The target, DNA repair protein RecO from Mycoplasmatota: MDSYEGIIIKQISYKESSKIIYLYTSSGLISLLVHGAKKLSSPYLRLTENLNLIKVFATGKGLKTLTDGEVLNDYTAIKSDLDKVAYVSHLVELIMTYSESEYDHQKLYDFVLKILDKISESKSYIRYIYMFEIKYLYMLGIAPNFKRCVVCNKTDSLRFSIKSGGYCCSEHYPENEKTYSENSILTLSKLYYHDMNQPLDITIDQATGIEIRNLLDEYYLYHLSFQSKSRKVLSGLLGY

The starting design, a 67-residue minibinder: DMEEEEKKYIRELRDLVEQLKELRKKNPKSKFYKDRFAEISNKIFNVLNALNGIDTKEEIKKFEKEQ

Predicted starting complex, target first:
């Protein structure tokens, strides 16, 4: 009998009354069978809800089956806030999409727990949404260069280029590329380098927030061909 | 038809979003309504997974093969 701790980021129906849950753990993504989990009388109905942080036991060598467990955190503050659900669904979509990538799952798992706690607690939680997205690019090996020209390493007259993957000097800046305000790039850089053990002392005004949202969307689209379907649909329903 | 199925999921999602909004108006602190928030949120995540184009048949095959 093995013990697992992790966050449920996906679940699917399995046969008539069961489901398969996908648990993101410090060792990566795992899947577990949950017998009878869809029955209204099931002791697992509440345990295996999406986004729950759970500690569970599972048995079996083939199809590992959940046998017992407890909820460590249900993230009610996220689940009861439609805007937080929309943004967190985007983050969950990223983790699920790139779950087989070669990065340090222990490091990402610890980071995800801290981010979800900050999103739960903070009124200005959007800073932590953007922080996750910019730091996750580092985990994927495509983080922007925020220090010097990507091509020549000069530090003069830098402008941010999505196509080049960071700052470019005036000589190497791609023609006809959209530019972003210096404040938006500096804000993203601060989020990228932020130590999660320290307080975040940043405010993001509406104009900067809109620009950062667009930048992050375009960066993921250009470098990964990724567009969040979850956020697109929910933002439409919520009137964004 | 993929477009028709997508429209069905969007309608379901809209209904779930309205249910959550109504629930928050009535009694956001009681244990009964806390359980209802979690139930509705869980359904929202499931509909979003379906909209993300995840093929449940292939996921089940992968699960059974890996185990």
């Amino acid at each position: 009998m093995d013990s697992y701790e992790g966050i449920i980021i996906k679940q699917i129906s399995y046969k008539e009354s069961s489901k398969i849950i996908y648990l993101y753990t410090s060792s990566g993504l795992i899947s577990l069978l949950v017998h009878g989990a869809k029955k209204l009388s099931s002791p697992y109905l509440r345990l295996t809800e999406n986004l729950n942080l759970i500690k569970v036991f599972a048995t079996g060598k083939g199809l590992k089956t959940l046998t017992d467990g407890e909820v460590l955190n249900d993230y009610t503050a996220i689940k009861s806030d439609l805007d937080k659900v929309a943004y967190v669904s985007h983050l969950v979509e990223l983790i699920m999409t790139y779950s087989e990538s070669e990065y340090d799952h222990q490091k990402l798992y610890d980071f995800v727990l801290k981010i979800l706690d900050k999103i739960s607690e903070s009124k200005s939680y959007i800073r932590y949404i953007y922080m996750f997205e910019i730091k996750y690019l580092y985990m994927l090996g495509i983080a922007p260069n925020f220090k010097r020209c990507v091509v020549c390493n000069k530090t003069d007259s830098l402008r941010f280029s999505i196509k080049s993957g960071g700052y470019c000097c005036s000589e190497h800046y791609p023609e006809n590329e959209k530019t972003y305000s210096e404040n938006s790039i500096l804000t993203l850089s601060k989020l990228y380098y932020h130590d999660m053990n320290q307080p975040l002392d940043i405010t993001i005004d509406q104009a900067t927030g809109i620009e950062i949202r667009n930048l992050l969307d375009e960066y993921y689209l250009y470098h990964l061909s990724f567009q969040s379907k979850s956020r697109k649909v929910l933002s439409g329903l919520l009137g964004y | 038809d993929m477009e028709e199925e997508e429209k069905k999921y969007i309608r379901e999602l809209r209904d779930l979003v309205e249910q959550l909004k109504e629930l928050r108006k009535k009694n956001p602190k009681s244990k009964f309504y806390k359980d209802r928030f979690a139930e509705i949120s869980n359904k929202i995540f499931n509909v979003l997974n379906a909209l993300n184009g995840i093929d449940t048949k292939e996921e089940i095959k992968k699960f059974e093969k890996e185990q």

The binder meets RecO with two helices and a tail. Helix 1 lies against target Leu82, Val233, Leu234 and Leu237. Helix 2 runs past target Lys79, Asn50, Val85 and Ser230, and the tail reaches toward target Lys10, Tyr14 and Tyr22. Nothing here is measured: all structures and effects on binding are computed. Each mutant is built from, and compared with, the best design so far, called the incumbent.

The first mutant has leucine in place of Gly53, in helix 2, and histidine in place of Ile60, in the tail. The glycine grazes target Lys229, and the isoleucine rests on target Tyr14. Under these mutations, predicted binding is worse. Leu53 meets target Lys10 and His60 moves to target Ile12, while helix 1 loses contact with target Leu82 and Leu234. The added bulk may unsettle the helices, though neither mutation can be singled out.

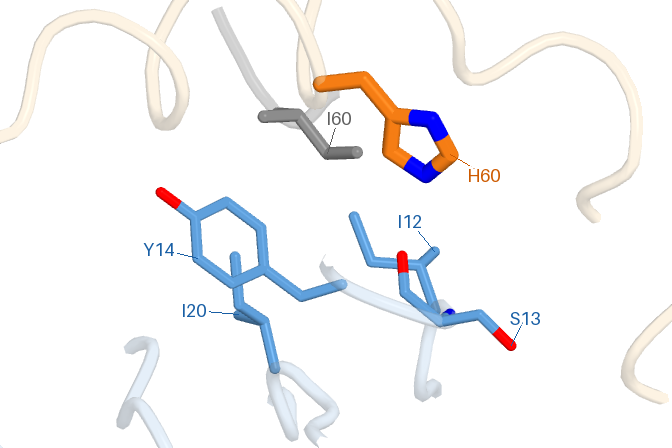
Histidine (orange, new) in place of Ile60 (gray, old), with target Ile12, Ser13, Tyr14 and Ile20 in blue. The close-ups each come from a single predicted structure, whose polar contacts are dashed; a bond that most other predictions lack is treated as absent in the text.

Next come leucine in place of Glu59 and methionine in place of Ile60. The glutamate forms a salt bridge with target Lys10 and a hydrogen bond with target Tyr22, while the isoleucine lies on target Tyr14. This variant's modelled grip is looser than before. Met60 keeps the tyrosine contact, but Leu59 only brushes Tyr22. The tail has given up polar contacts for little new packing, although that need not be the cause.

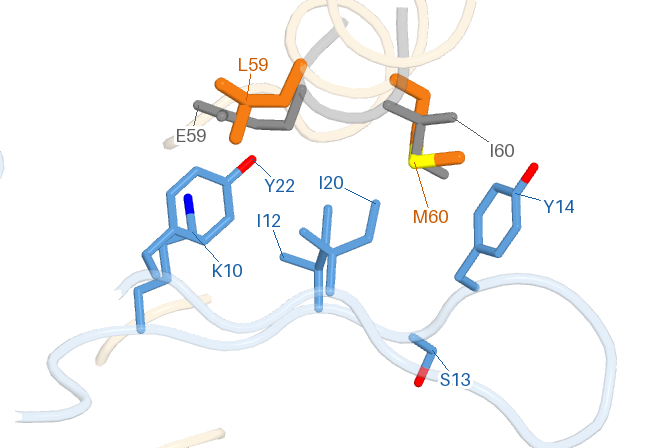
Leucine in place of Glu59 and methionine in place of Ile60, near target Lys10, Tyr14 and Tyr22.

In helix 2, we put valine in place of Leu48, which sits against target Ser230 and Leu234, and glutamate in place of Leu51, which covers target Val233. For this binder, association is predicted to be disfavored relative to the incumbent. Val48 keeps its partners, but Glu51 leaves Val233 for a salt bridge with target Lys229, and binder Asn52 loses its hydrogen bond to Ser230. An exposed ion pair is probably poor payment for hydrophobic contact.

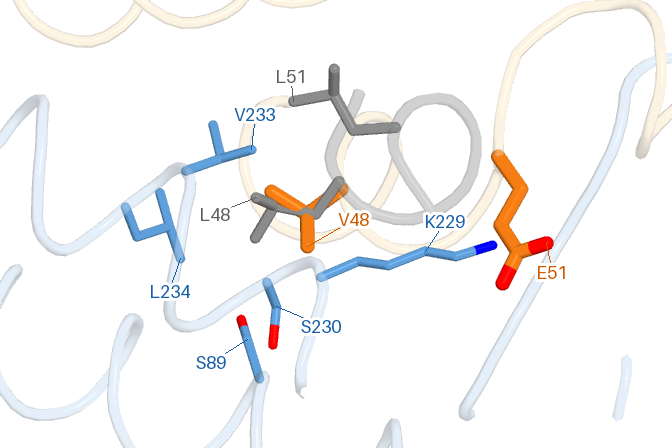
Valine in place of Leu48 and glutamate in place of Leu51, with target Lys229, Ser230, Val233 and Leu234.

In helix 1, the next mutant has tyrosine in place of both Leu13 and Val17. The leucine nestles against target Val233, Leu234 and Leu237, and the valine against target Leu82. Following these mutations, the complex shows severely impaired binding in the prediction. No reliable binding arrangement emerges, so new contacts cannot be assigned. Two large rings may be more than this aliphatic surface can accommodate.

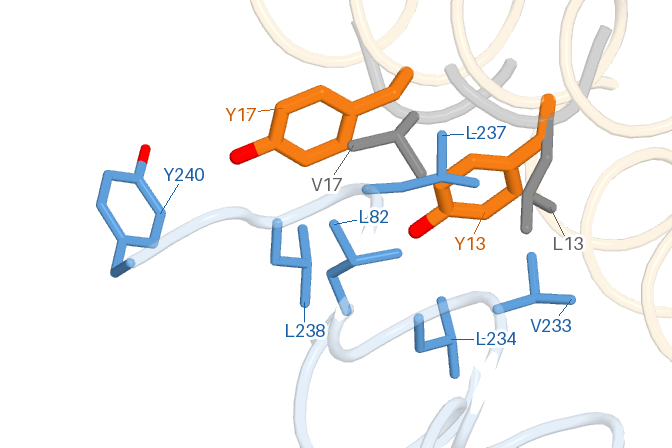
Tyrosine in place of Leu13 and Val17, near target Leu82, Val233, Leu234 and Leu237.

Now consider alanine in place of Val17, the neighbor of target Leu82, with histidine in place of Asn49, which lightly touches the target strand from Ile9 to Gln11. This variant is expected to bind worse. Ala17 hardly reaches Leu82, His49 leans on target Lys10, and binder Asn46 loses its hydrogen bond to target Asn50. Thinner packing and a disturbed polar patch are both plausible causes.

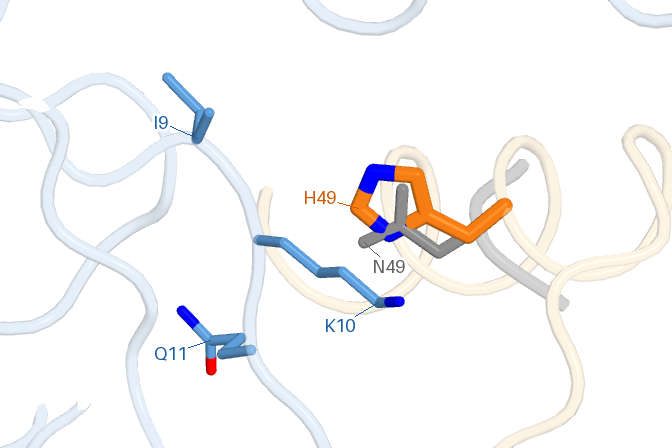
Histidine in place of Asn49, beside target Ile9, Lys10 and Gln11.

The following mutant has asparagine in place of Lys29, a loop residue with no lasting target contact, and leucine in place of Gln67, which lies on target Gly62 and Leu63. Relative to the incumbent, the computed interaction is neither stronger nor weaker. Asn29 also finds no steady partner, and Leu67 retains Leu63. Both positions seem peripheral.

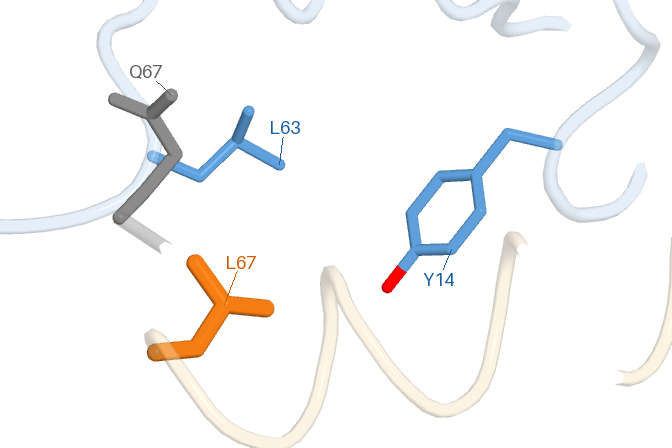
Leucine in place of Gln67, near target Tyr14 and Leu63, with the old binder laid onto the new pose.

We return to an earlier pair, with alanine in place of Gly53, close to target Lys229, and glutamate in place of Ile60, on target Tyr14. Under these mutations, predicted binding is essentially unaffected. Ala53 reaches target Lys10, and Glu60 stays on Tyr14. The binder shifts, gaining a backbone hydrogen bond between its Asn42 and target Lys79 as helix 1 loses some packing. The gains and losses may cancel.

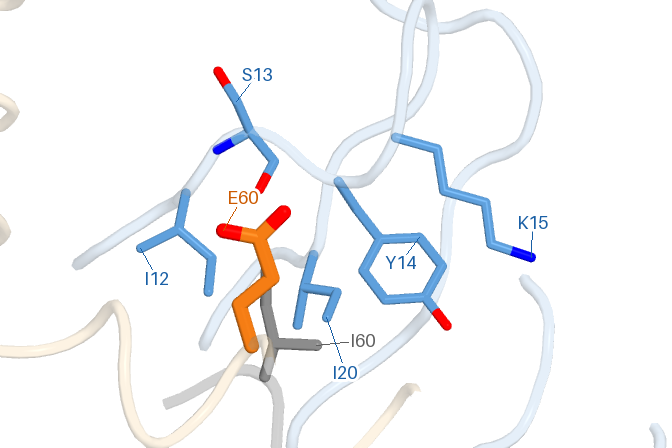
Glutamate in place of Ile60, with target Ile12, Tyr14, Lys15 and Ile20.

Next we have leucine in place of Ser41, which touches target Lys79 from helix 2, and tryptophan in place of Phe63, a tail residue set among target Ile20, Ser31, Leu32, Leu33 and Leu63. The variant's predicted grip is looser than before. Leu41 spreads across target Lys79 to Leu82 and Val85, and Trp63 hydrogen-bonds to Ser31. Yet helix 1 loses Leu82 and Leu234, so a larger side chain may be displacing its neighbors.

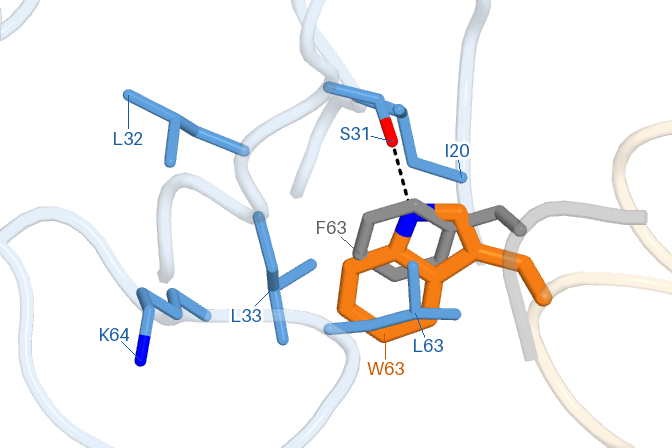
Tryptophan in place of Phe63, among target Ile20, Ser31, Leu32, Leu33 and Leu63.

Another mutant carries arginine in place of Ser41, beside target Lys79, and serine in place of Leu48, against target Ser230 and Leu234. Its modelled association is disfavored relative to the incumbent. Arg41 hydrogen-bonds to the Lys79 backbone and reaches target Val85, but Ser48 scarcely meets its partners. Enlarging position 41 and shrinking position 48 have each accompanied a decline before, so either could be responsible.

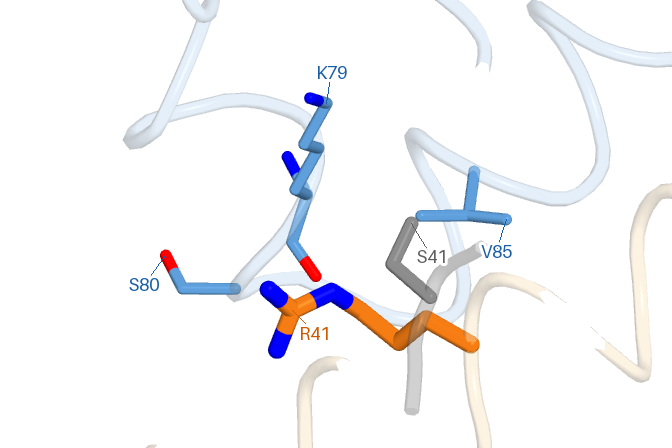
Arginine in place of Ser41, with target Lys79, Ser80 and Val85.

Now take leucine in place of Ile44, which skims target Leu82 and Val85 from helix 2, and phenylalanine in place of Ile60, on target Tyr14. Following these mutations, the complex shows improved binding in the prediction, and this mutant becomes the incumbent. Leu44 makes the same light contacts, while Phe60 settles on target Ile12. In helix 1, Glu6 gains a salt bridge with target Lys229 and Ile10 meets target Val233. A nonpolar ring may suit Ile12 better than histidine does, and leucine favors helices more than isoleucine, but the two effects cannot be separated.

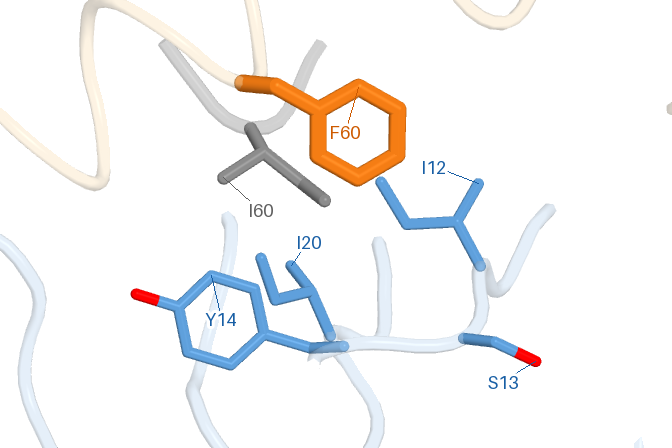
Phenylalanine in place of Ile60, with target Ile12, Ser13, Tyr14 and Ile20.

On this background come alanine in place of Asn42, which touches target Glu49 and hydrogen-bonds to target Asn50, and serine in place of Gly53, now without a steady partner. The variant is expected to bind worse. The binder shifts, with Ala42 making a backbone hydrogen bond to target Lys79 and Ser53 meeting target Lys10. The salt bridge from binder Glu6 disappears. The asparagine's amide may help hold helix 2 in register, something a methyl group cannot do.

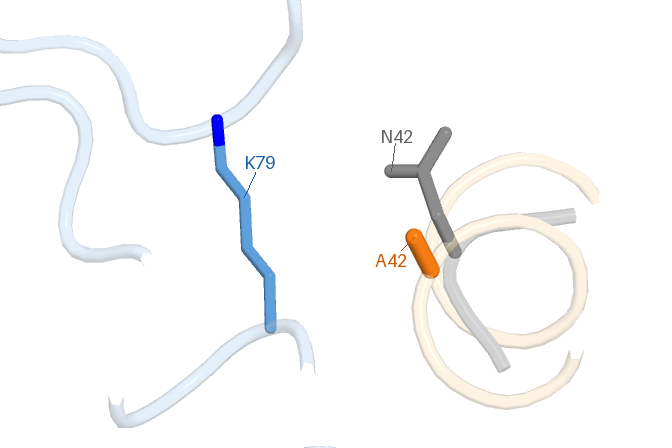
Alanine in place of Asn42, near target Lys79, with the old binder laid onto the new pose.

Then we put alanine in place of Asn49, lightly touching target Ile9, Lys10 and Gln11, and leucine in place of Thr56, a tail residue now lacking persistent contact. Relative to the incumbent, the predicted interaction is much weaker. Both new side chains rest on Lys10, and Leu56 also reaches target Tyr22. These contacts do not explain so large a drop, though both replacements of Asn49 have now come with a loss.

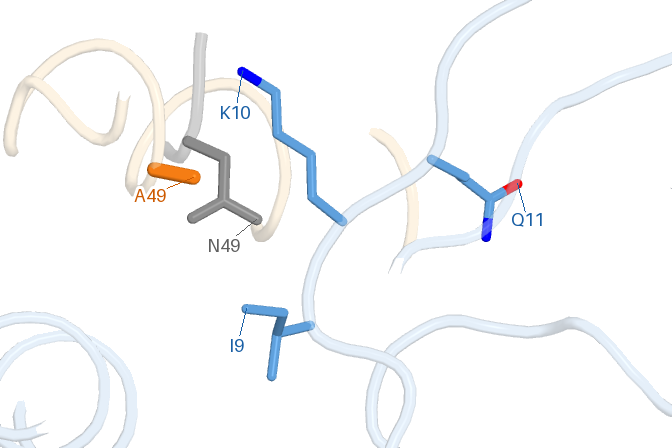
Alanine in place of Asn49, beside target Ile9, Lys10 and Gln11.

The next mutant has valine in place of Ala38, which meets target Lys79 from helix 2, and proline in place of Glu59, which still hydrogen-bonds to target Tyr22. Under these mutations, predicted binding is better, and both are carried forward. Val38 covers target Lys79 and Ser80, and binder Phe37 and Asn42 also close on Lys79, the latter with a hydrogen bond. Pro59 has no regular partner, so the bond to Tyr22 appears dispensable. The benefit may come from snugger packing around Lys79, from a stiffer tail, or both.

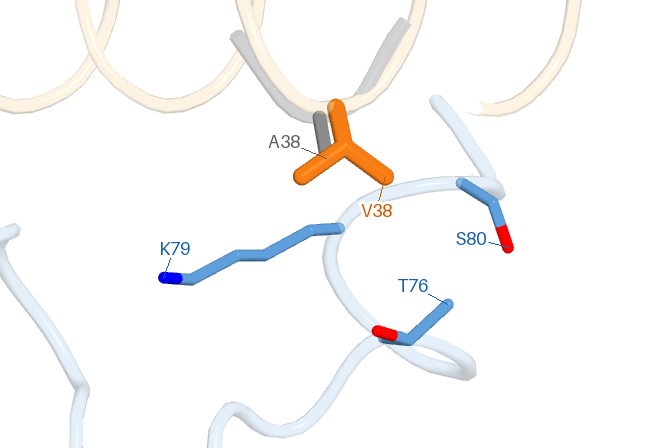
Valine in place of Ala38, with target Thr76, Lys79 and Ser80.

We next put methionine in place of Phe45, which lies among target Asn50, Leu51, Val85 and Ser89, and leucine in place of Gln67, by now without steady contact. The modelled grip is no tighter or looser than before, so the incumbent stays. Met45 keeps Asn50 and Leu51 and trades the others for target Lys79, while Leu67 remains free. A flexible hydrophobic chain apparently can stand in for the ring.

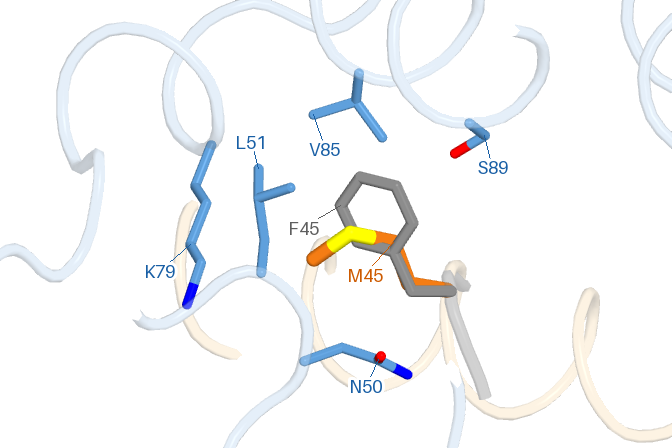
Methionine in place of Phe45, among target Asn50, Leu51, Lys79, Val85 and Ser89.

Another pairing is leucine in place of Lys21, which now hydrogen-bonds from helix 1 to the backbone of target Leu237, and histidine in place of Lys34, which touches target Ser80 from helix 2. For this binder, computed association is disfavored relative to the incumbent. Leu21 rests on target Leu238 and His34 stays on Ser80, while binder Asn49 loses a hydrogen bond to the backbone of target Gln11. The new packing probably does not repay the lost hydrogen bonds.

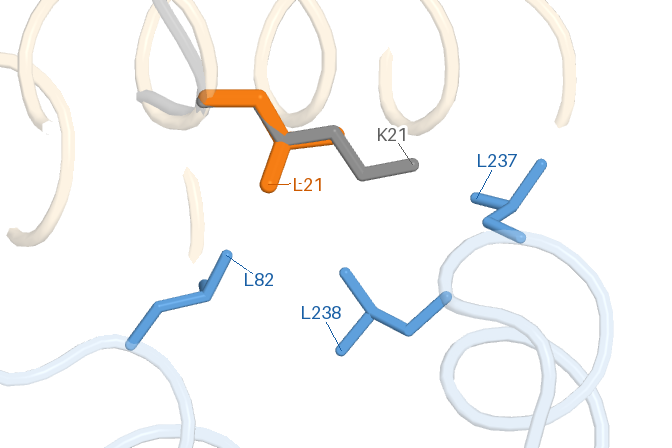
Leucine in place of Lys21, near target Leu82, Leu237 and Leu238.

Consider serine in place of Leu13, now only grazing target Val233 and Leu237, and tyrosine in place of Phe45, among target Asn50, Leu51, Val85 and Ser89. Following these mutations, the complex shows greatly impaired binding in the prediction. Ser13 just skims Val233. Tyr45 hydrogen-bonds to the backbone of target Ile9 and reaches target Val92, while binder Ser41 and Asn42 lose bonds or packing at target Lys79. The hydroxyl may pull helix 2 out of position, or the serine may weaken the binder's own core.

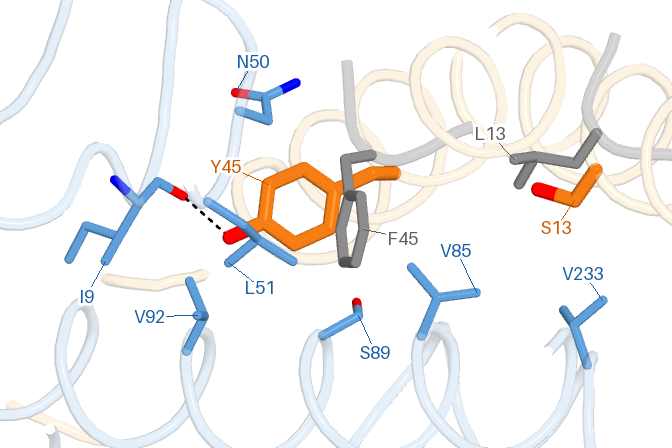
Serine in place of Leu13 and tyrosine in place of Phe45, with target Ile9, Asn50, Leu51, Val92 and Val233.

The best design has valine in place of Ala38, leucine in place of Ile44, proline in place of Glu59 and phenylalanine in place of Ile60. Its interface is modelled with confidence, and it is predicted to bind far better than the starting design.

Its sequence: DMEEEEKKYIRELRDLVEQLKELRKKNPKSKFYKDRFVEISNKLFNVLNALNGIDTKEPFKKFEKEQ

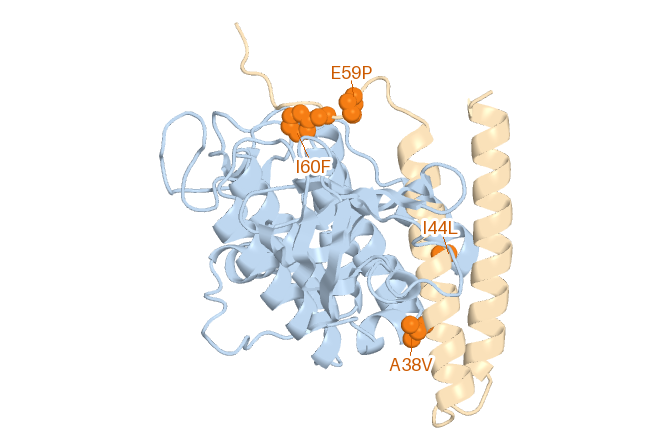
The final complex, with the target in pale blue, the binder in pale orange and the side chains that differ from the start as orange spheres.

What does RecO want? Every mutation here comes with a partner, so lessons about single positions are inferences. The predictions favor an interface carried mainly by helix 2. Binder Phe37 and Val38 supply nonpolar packing at target Lys79 and Ser80, with a small serine at position 41 bonding to the Lys79 backbone. Position 45 suits phenylalanine or methionine, and leucines at 44, 48 and 51 cover target Val233 and Leu234. Between these, binder asparagines provide hydrogen bonds: Asn42 to target Lys79, Asn46 to Asn50, Asn49 to the backbone of Ile9 and Gln11, and Asn52 to Ser230.

In helix 1, the predictions favor medium aliphatic side chains at 13 and 17, and a lysine at 21 that reaches the backbone of target Leu237. The favored tail carries Pro59 and Phe60, although it holds no steady contact in the final model. The predictions argue against tyrosine at 13, 17 or 45, bulk at 41, smaller residues at 13, 17 or 48, charge at 51, and replacing Asn42 or Asn49. An added contact is no guarantee, since several mutants gain one and are still predicted to bind worse.